Replacements in a minibinder against a Streptomyces HTH cro/C1-type domain-containing protein

The surface this binder covered was mostly helical, with leucine and alanine side chains lying among polar and charged ones. It belonged to an HTH cro/C1-type domain-containing protein from Streptomyces, and the 93-residue minibinder met it with its first and third helices.

Target sequence: MGPTGLTLQESLRLTVAALMQATGHSQRTVADILGLTQTQVSRRQSGAAAWQLDDVDALAAHYGVRPLDLLDGPTRACEALPDAHHRRTTARTTSSRAKGPTP

Starting binder: PSLRERVRRLLRLLRRLAERFREQIEEEFPDDEPLRQALQTFELYYRRLRAKAEEGISEEEFERFYRRQSEIIVRILLRIMELKAEEEERRRQ

Predicted structure:
Amino acid sequence: MGPTGLTLQESLRLTVAALMQATGHSQRTVADILGLTQTQVSRRQSGAAAWQLDDVDALAAHYGVRPLDLLDGPTRACEALPDAHHRRTTARTTSSRAKGPTP
Amino acid sequence: PSLRERVRRLLRLLRRLAERFREQIEEEFPDDEPLRQALQTFELYYRRLRAKAEEGISEEEFERFYRRQSEIIVRILLRIMELKAEEEERRRQ
């Protein structure tokens, strides 16, 4: 029994969502990692399709975690995620309108 | 990994997740009361763990914080995924 009573597929969907949060990766980035289309990832995240064991292997290889860390759940997966993959919290482009010089 | 290292890793994770959750909730789902309440709970427990770590935390205390924080993370993620699924379904139609 998982810590929240979730099925493995439900836990994997949450784990992928958590990894996207921690890394800042989009569904498109995850699709590229897995060699899938964005739609295929979206269907897995919605529950319309199942995550495959090969997907878990590919995610683990890319993110540098163990497949068992991913199967354990979102907290363990993100905790195991190397610092290099975490989104940097201070690297934000100044997007509040770059103002040209005012006369 | 030592208890000190596990505490440090969890605190680092929670700080980063708090920033990401707050940003997403405020940008995409600002009116969702369940998410707002879950984020408040997440941040409260993060502050409690941080304070406890400074005082000295036992392995038993850490495991309780870890479990509680994991439950809150799941609660936030489930709600976000539910809202995004509803949003995507509308766009497809």

All structures here were predicted, and every verdict on binding was computed from them rather than measured. Each mutant was made from the best design so far, the incumbent, and compared with it.

The first mutant was E19Q/R20D, in binder helix 1. E19 had no steady partner, while R20 hydrogen-bonded to the backbone of target Q21 and lay against target R87 despite their like charges. Predicted affinity decreased sharply. D20 only grazed those two residues and the pose shifted, so the arginine's reach may have mattered more than a complementary charge.

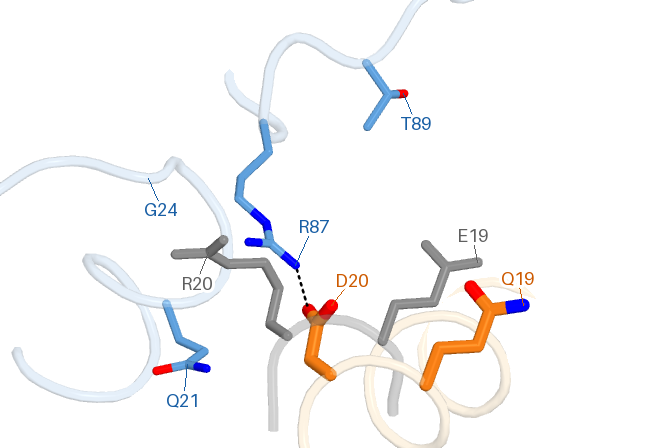
E19Q/R20D near target Q21, G24, R87 and T89, with old side chains gray, new ones orange and target residues blue. Each close-up shows one of several predicted models, with close polar atoms joined by dashes; only those that persist from model to model count as bonds in the text.

E43L/K84Q changed one residue in helix 2 and one in helix 3, neither in steady contact with the target. This was a better predicted binder and became the incumbent. The new residues found no partners either, while binder R16 lost its salt bridge to target D83 and binder R20 left target R87. The contacts did not explain the gain.

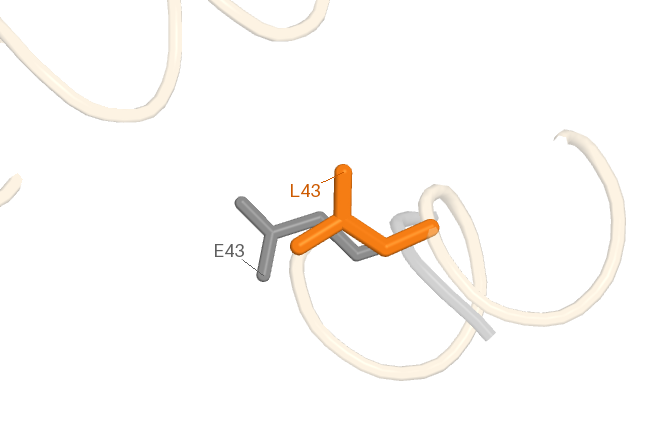
E43L, with no target residue close enough to draw.

Next came I73M/L78Q in helix 3, where I73 had brushed target T75 and L78 had rested on target L14. The pair was predicted to be beneficial and was carried forward. M73 packed against target P74 and T75, Q78 lightly touched target L6 and L14, and binder L17 picked up target A22. The longer, flexible methionine plausibly fitted this patch better, although neither replacement was tested alone.

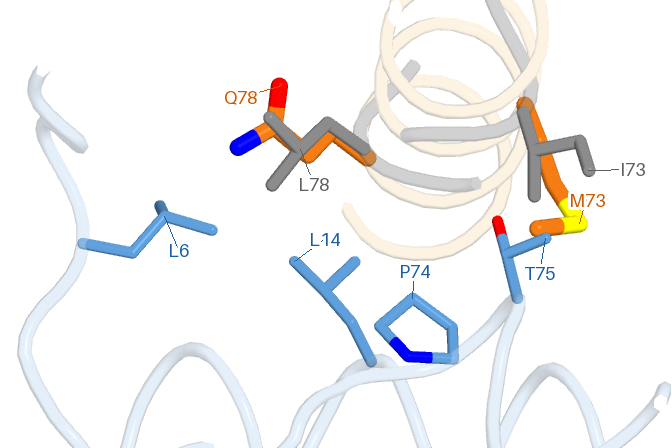
I73M/L78Q beside target L6, L14, P74 and T75.

Y66W/L77G also lay in helix 3. Y66 had sat against target T75 and hydrogen-bonded to target E79 and the R76 backbone, while L77 had covered target L14, A17 and A18. The mutant was a far poorer predicted binder. It could not be placed on the target with confidence, leaving no contacts to interpret. Glycine removes a hydrophobic side chain and tends to destabilize helices, and either effect could have contributed.

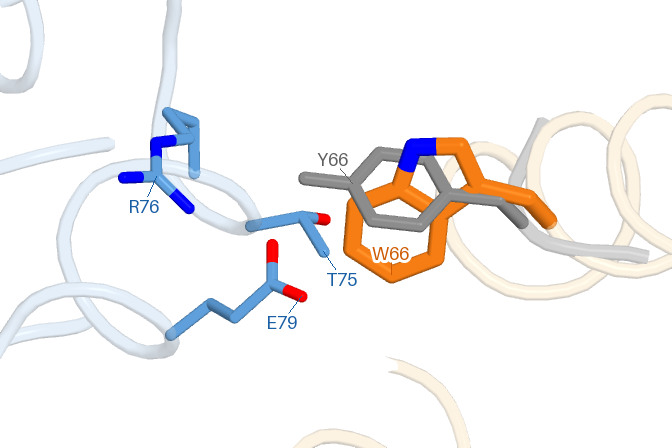
Y66W laid onto the incumbent's pose, with target T75, R76 and E79.

Y66W/L77N replaced the same tyrosine at target T75 and the same leucine over target L14, A17 and A18. It was predicted to be severely damaging. The binder took a different pose, with W66 on target L6, L14 and P74, and N77 touching target A17 and hydrogen-bonding to target Q45. A polar amide probably suited the leucine's nonpolar patch badly, but tryptophan was present in both mutants and may have shared the blame.

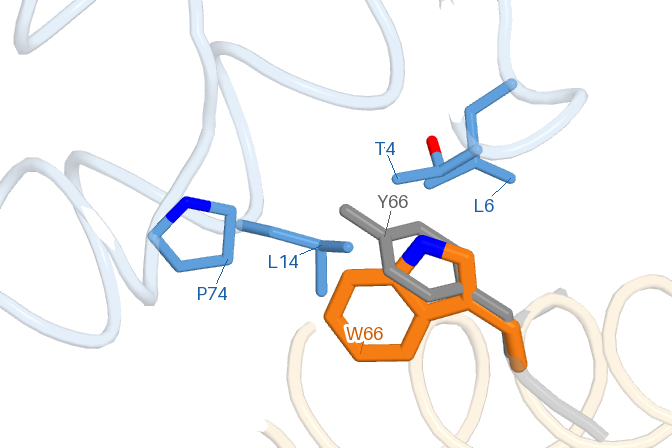
Y66W with target T4, L6, L14 and P74, the old binder laid onto the new pose.

In Q24N/M81L, the outgoing helix 1 glutamine had hydrogen-bonded to target Q21, and the helix 3 methionine had leaned on target R13. Predicted affinity increased, making this the new incumbent. N24 kept the hydrogen bond and added packing against the same residue. L81 nestled among target R13, L14, A17 and Q45, and binder L77 regained a contact with target P74. The compact, branched leucine seemed to suit that site, though the asparagine may also have helped.

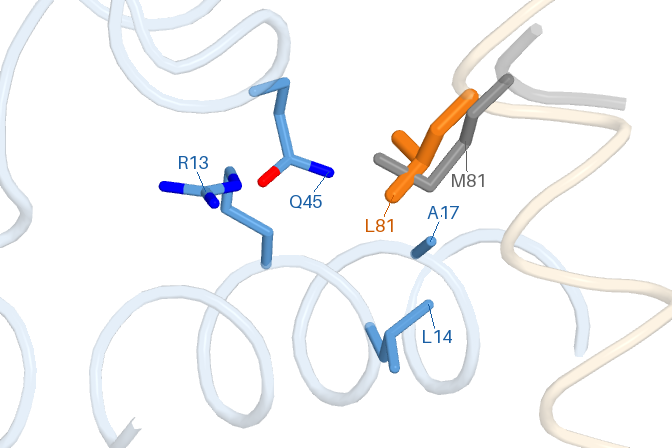
M81L among target R13, L14, A17 and Q45.

S70N/L81Y exchanged a helix 3 serine hydrogen-bonded to target T75, along with the leucine in that four-residue site. The combination was predicted to be strongly deleterious. N70 made additional contacts with target T75, but Y81 gave up the leucine's partners to lie against target S46 and bond to its backbone. The ring was probably too large for the space leucine had occupied.

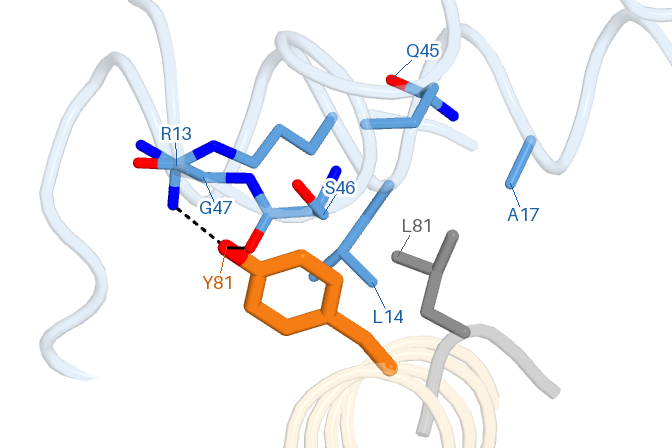
L81Y with target R13, L14, A17, Q45, S46 and G47.

L13N/L81F altered two leucines, one in helix 1 lying on target C78 and E79, the other among target R13, L14, A17 and Q45. A large decrease in predicted affinity followed. N13 kept both partners, but F81 touched only target Q45 and S46, the pose shifted, and binder Y66 lost its hold on target E79. This again suggested a poor fit for a ring at position 81, with the added polarity at 13 a possible further cost.

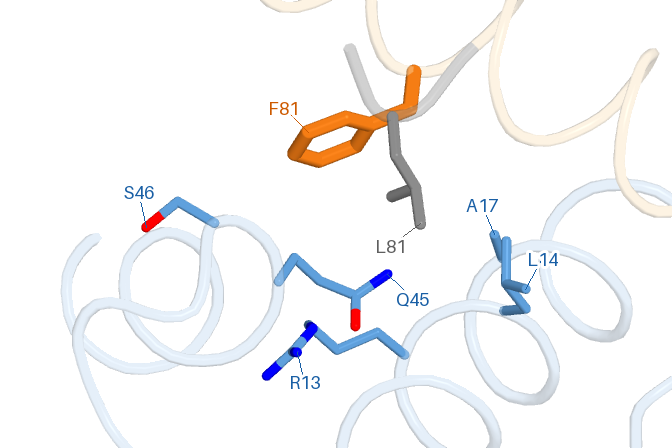
L81F with target R13, L14, A17, Q45 and S46.

L13I/L81V revisited those leucines, at target C78 and E79 and in the site around target A17. The result was predicted to be neutral, and the incumbent stayed. I13 added target H86, whereas V81 only skimmed the leucine's four partners. Binder R6 and R9 gained polar contacts with target E79, while several others disappeared, including the salt bridge from binder R16. Gains and losses may have cancelled, and an undersized residue at 81 seemed easier to accommodate than an oversized one.

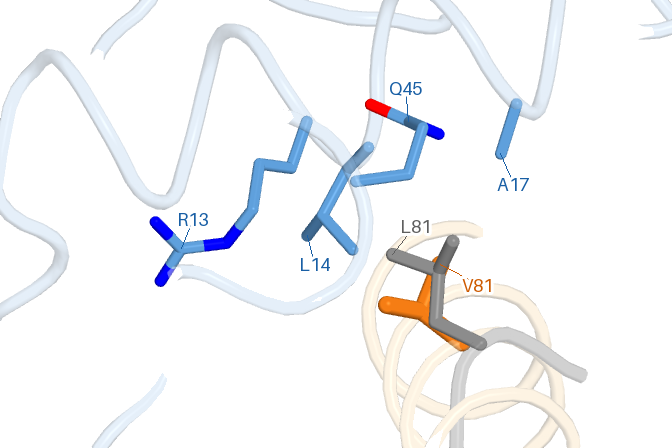
L81V with target R13, L14, A17 and Q45.

F21H/E88A involved a helix 1 phenylalanine resting on target Q21 and a helix 3 glutamate just within reach of target Q27 and S42. It gave a poorer predicted binder. H21 kept the packing and even added a hydrogen bond to target Q21, while A88 had no lasting contact. The new bond may not have repaid the cost of taking a more polar ring out of water, though the glutamate's loss could also have counted.

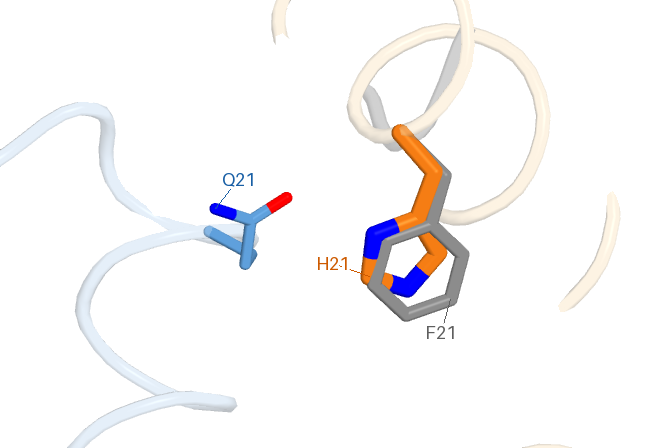
F21H beside target Q21.

With N24A/E27N, both in helix 1, the asparagine that packed and bonded with target Q21 was removed, together with a glutamate that had no regular partner. The replacements were predicted to be tolerated, with no real gain, and were not kept. A24 scarcely reached target Q21, and N27 remained unengaged. The hydrogen bond from position 24 therefore appeared dispensable.

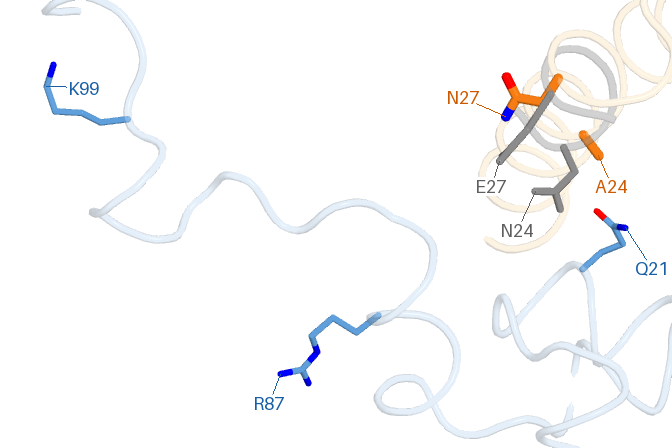
N24A/E27N with target Q21, R87 and K99.

F21V/A85L replaced the ring lying on target Q21 and a helix 3 alanine with no stable contact. Predicted affinity decreased greatly. V21 hardly met target Q21, L85 reached target S46, and packing was lost between binder N24 and target Q21 and between binder L81 and target L14. Taken with the histidine mutant, this pointed to a preference for a large nonpolar side chain at 21, although neither mutant isolated that position.

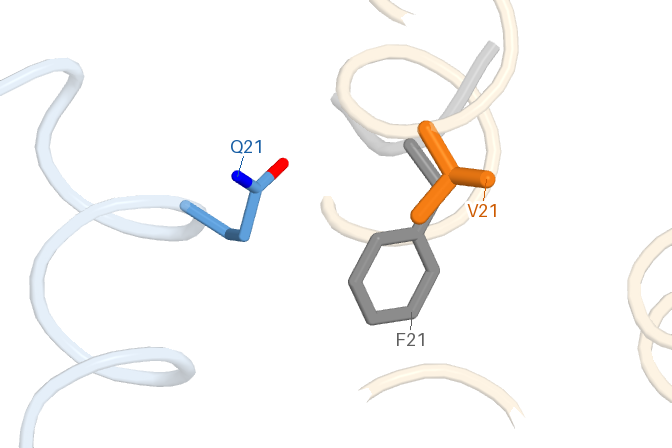
F21V beside target Q21.

The helix 3 pair Y66L/I80H changed the tyrosine that, in this incumbent, lay against target T75 and E79 and hydrogen-bonded to the latter. I80 had only glanced off target Q21. This mutant was a much poorer predicted binder. L66 retained target T75 alone, H80 stayed marginal, and binder L81 lost target L14. Leucine has neither tyrosine's length nor its hydroxyl, so losing the link to target E79 was a likely contributor.

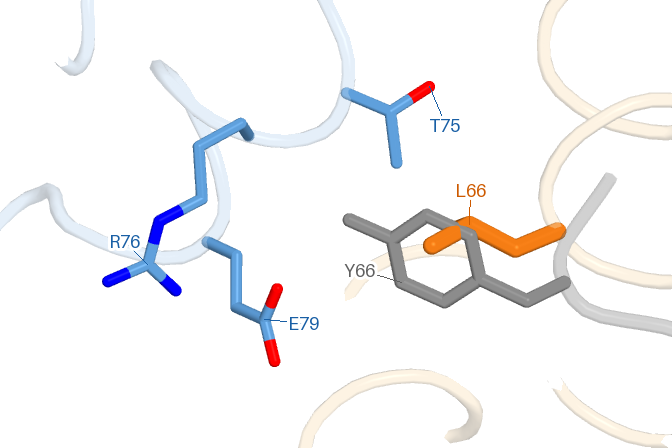
Y66L with target T75, R76 and E79.

R16I/A18E sat in helix 1. In the incumbent, R16 again had its salt bridge to target D83 and lay against target H86, while A18 had no steady contact. The pair was predicted to be deleterious. I16 touched target A22 and H86 but could not pair with the aspartate, and binder L13, N24 and V74 each lost some packing. The new nonpolar contact apparently did not make up for these losses.

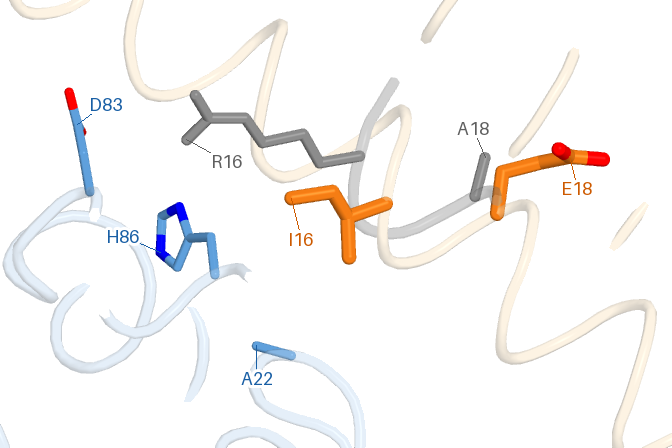
R16I/A18E with target A22, D83 and H86.

R16Y/F21H replaced that arginine at target D83 and H86 along with the phenylalanine at target Q21. Together they were predicted to be highly damaging. Y16 packed against target A22 and H86 and bonded to the backbone of target A22 and R87, and H21 again bonded to target Q21. However, the salt bridge was gone, as was some packing by binder R20 and L81. Extra hydrogen bonds seemed a poor trade for the charge pair and the nonpolar ring.

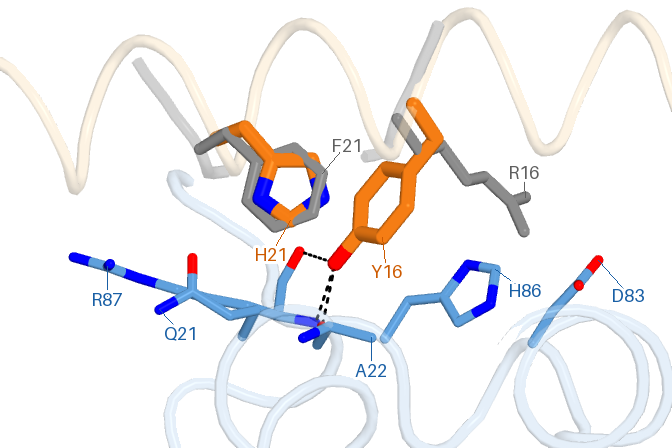
R16Y/F21H with target Q21, A22, D83, H86 and R87.

L13F/E23I, in helix 1, changed the leucine on target C78 and E79 and a glutamate at the fringe of target R87 and T89. Predicted affinity decreased steeply. F13 held only target C78, I23 made no steady contact, and binder L17 and V74 came away from target A22 and L14, respectively. The bulkier ring may have disturbed the seating of both helices.

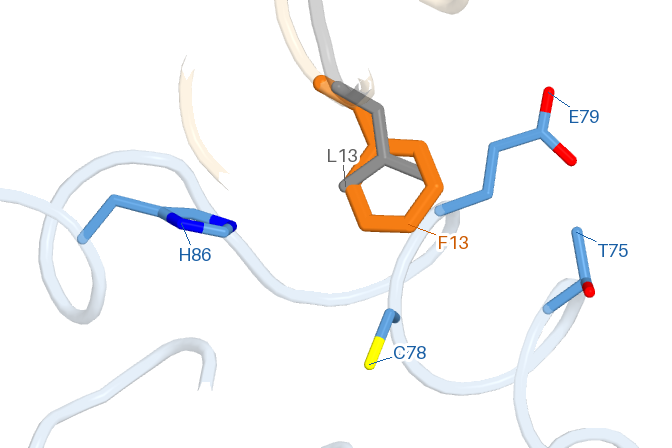
L13F with target T75, C78, E79 and H86.

The best design overall was Q24N/E43L/I73M/L78Q/M81L/K84Q, which combined the three retained pairs. It was a far better predicted binder than the starting design, and its interface was modelled with confidence.

Final binder: PSLRERVRRLLRLLRRLAERFRENIEEEFPDDEPLRQALQTFLLYYRRLRAKAEEGISEEEFERFYRRQSEIMVRILQRILELQAEEEERRRQ

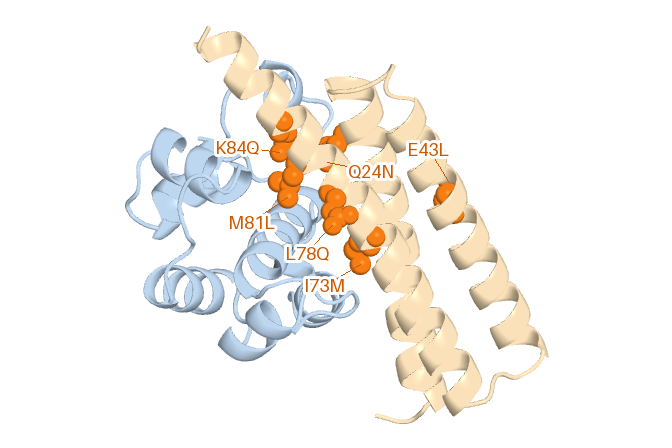
The final complex, with the target pale blue, the binder pale orange and side chains that differ from the start as orange spheres.

On binder helix 3, the predictions favored aliphatic side chains over the target's nonpolar patch: V74 on target L14, L77 across target L14, A17, A18 and P74, and a compact, branched residue at 81, with leucine filling that site most fully. Beside them, binder M73 and S70 met target T75, and binder Y66 supplied a ring and a hydroxyl for target E79. On helix 1, they favored leucine or isoleucine at 13 against target C78, arginine at 16 for target D83, a long arginine at 20, and phenylalanine at 21 against target Q21. Position 24 was more forgiving.

The predictions argued against aromatic rings at binder position 81, phenylalanine or asparagine at 13, glycine or asparagine at 77, aspartate at 20, and giving up R16, F21 or Y66. Because replacements always came in pairs, these preferences remained inferences. Across them, the predictions favored preserving close packing along both helices over adding hydrogen bonds at its expense.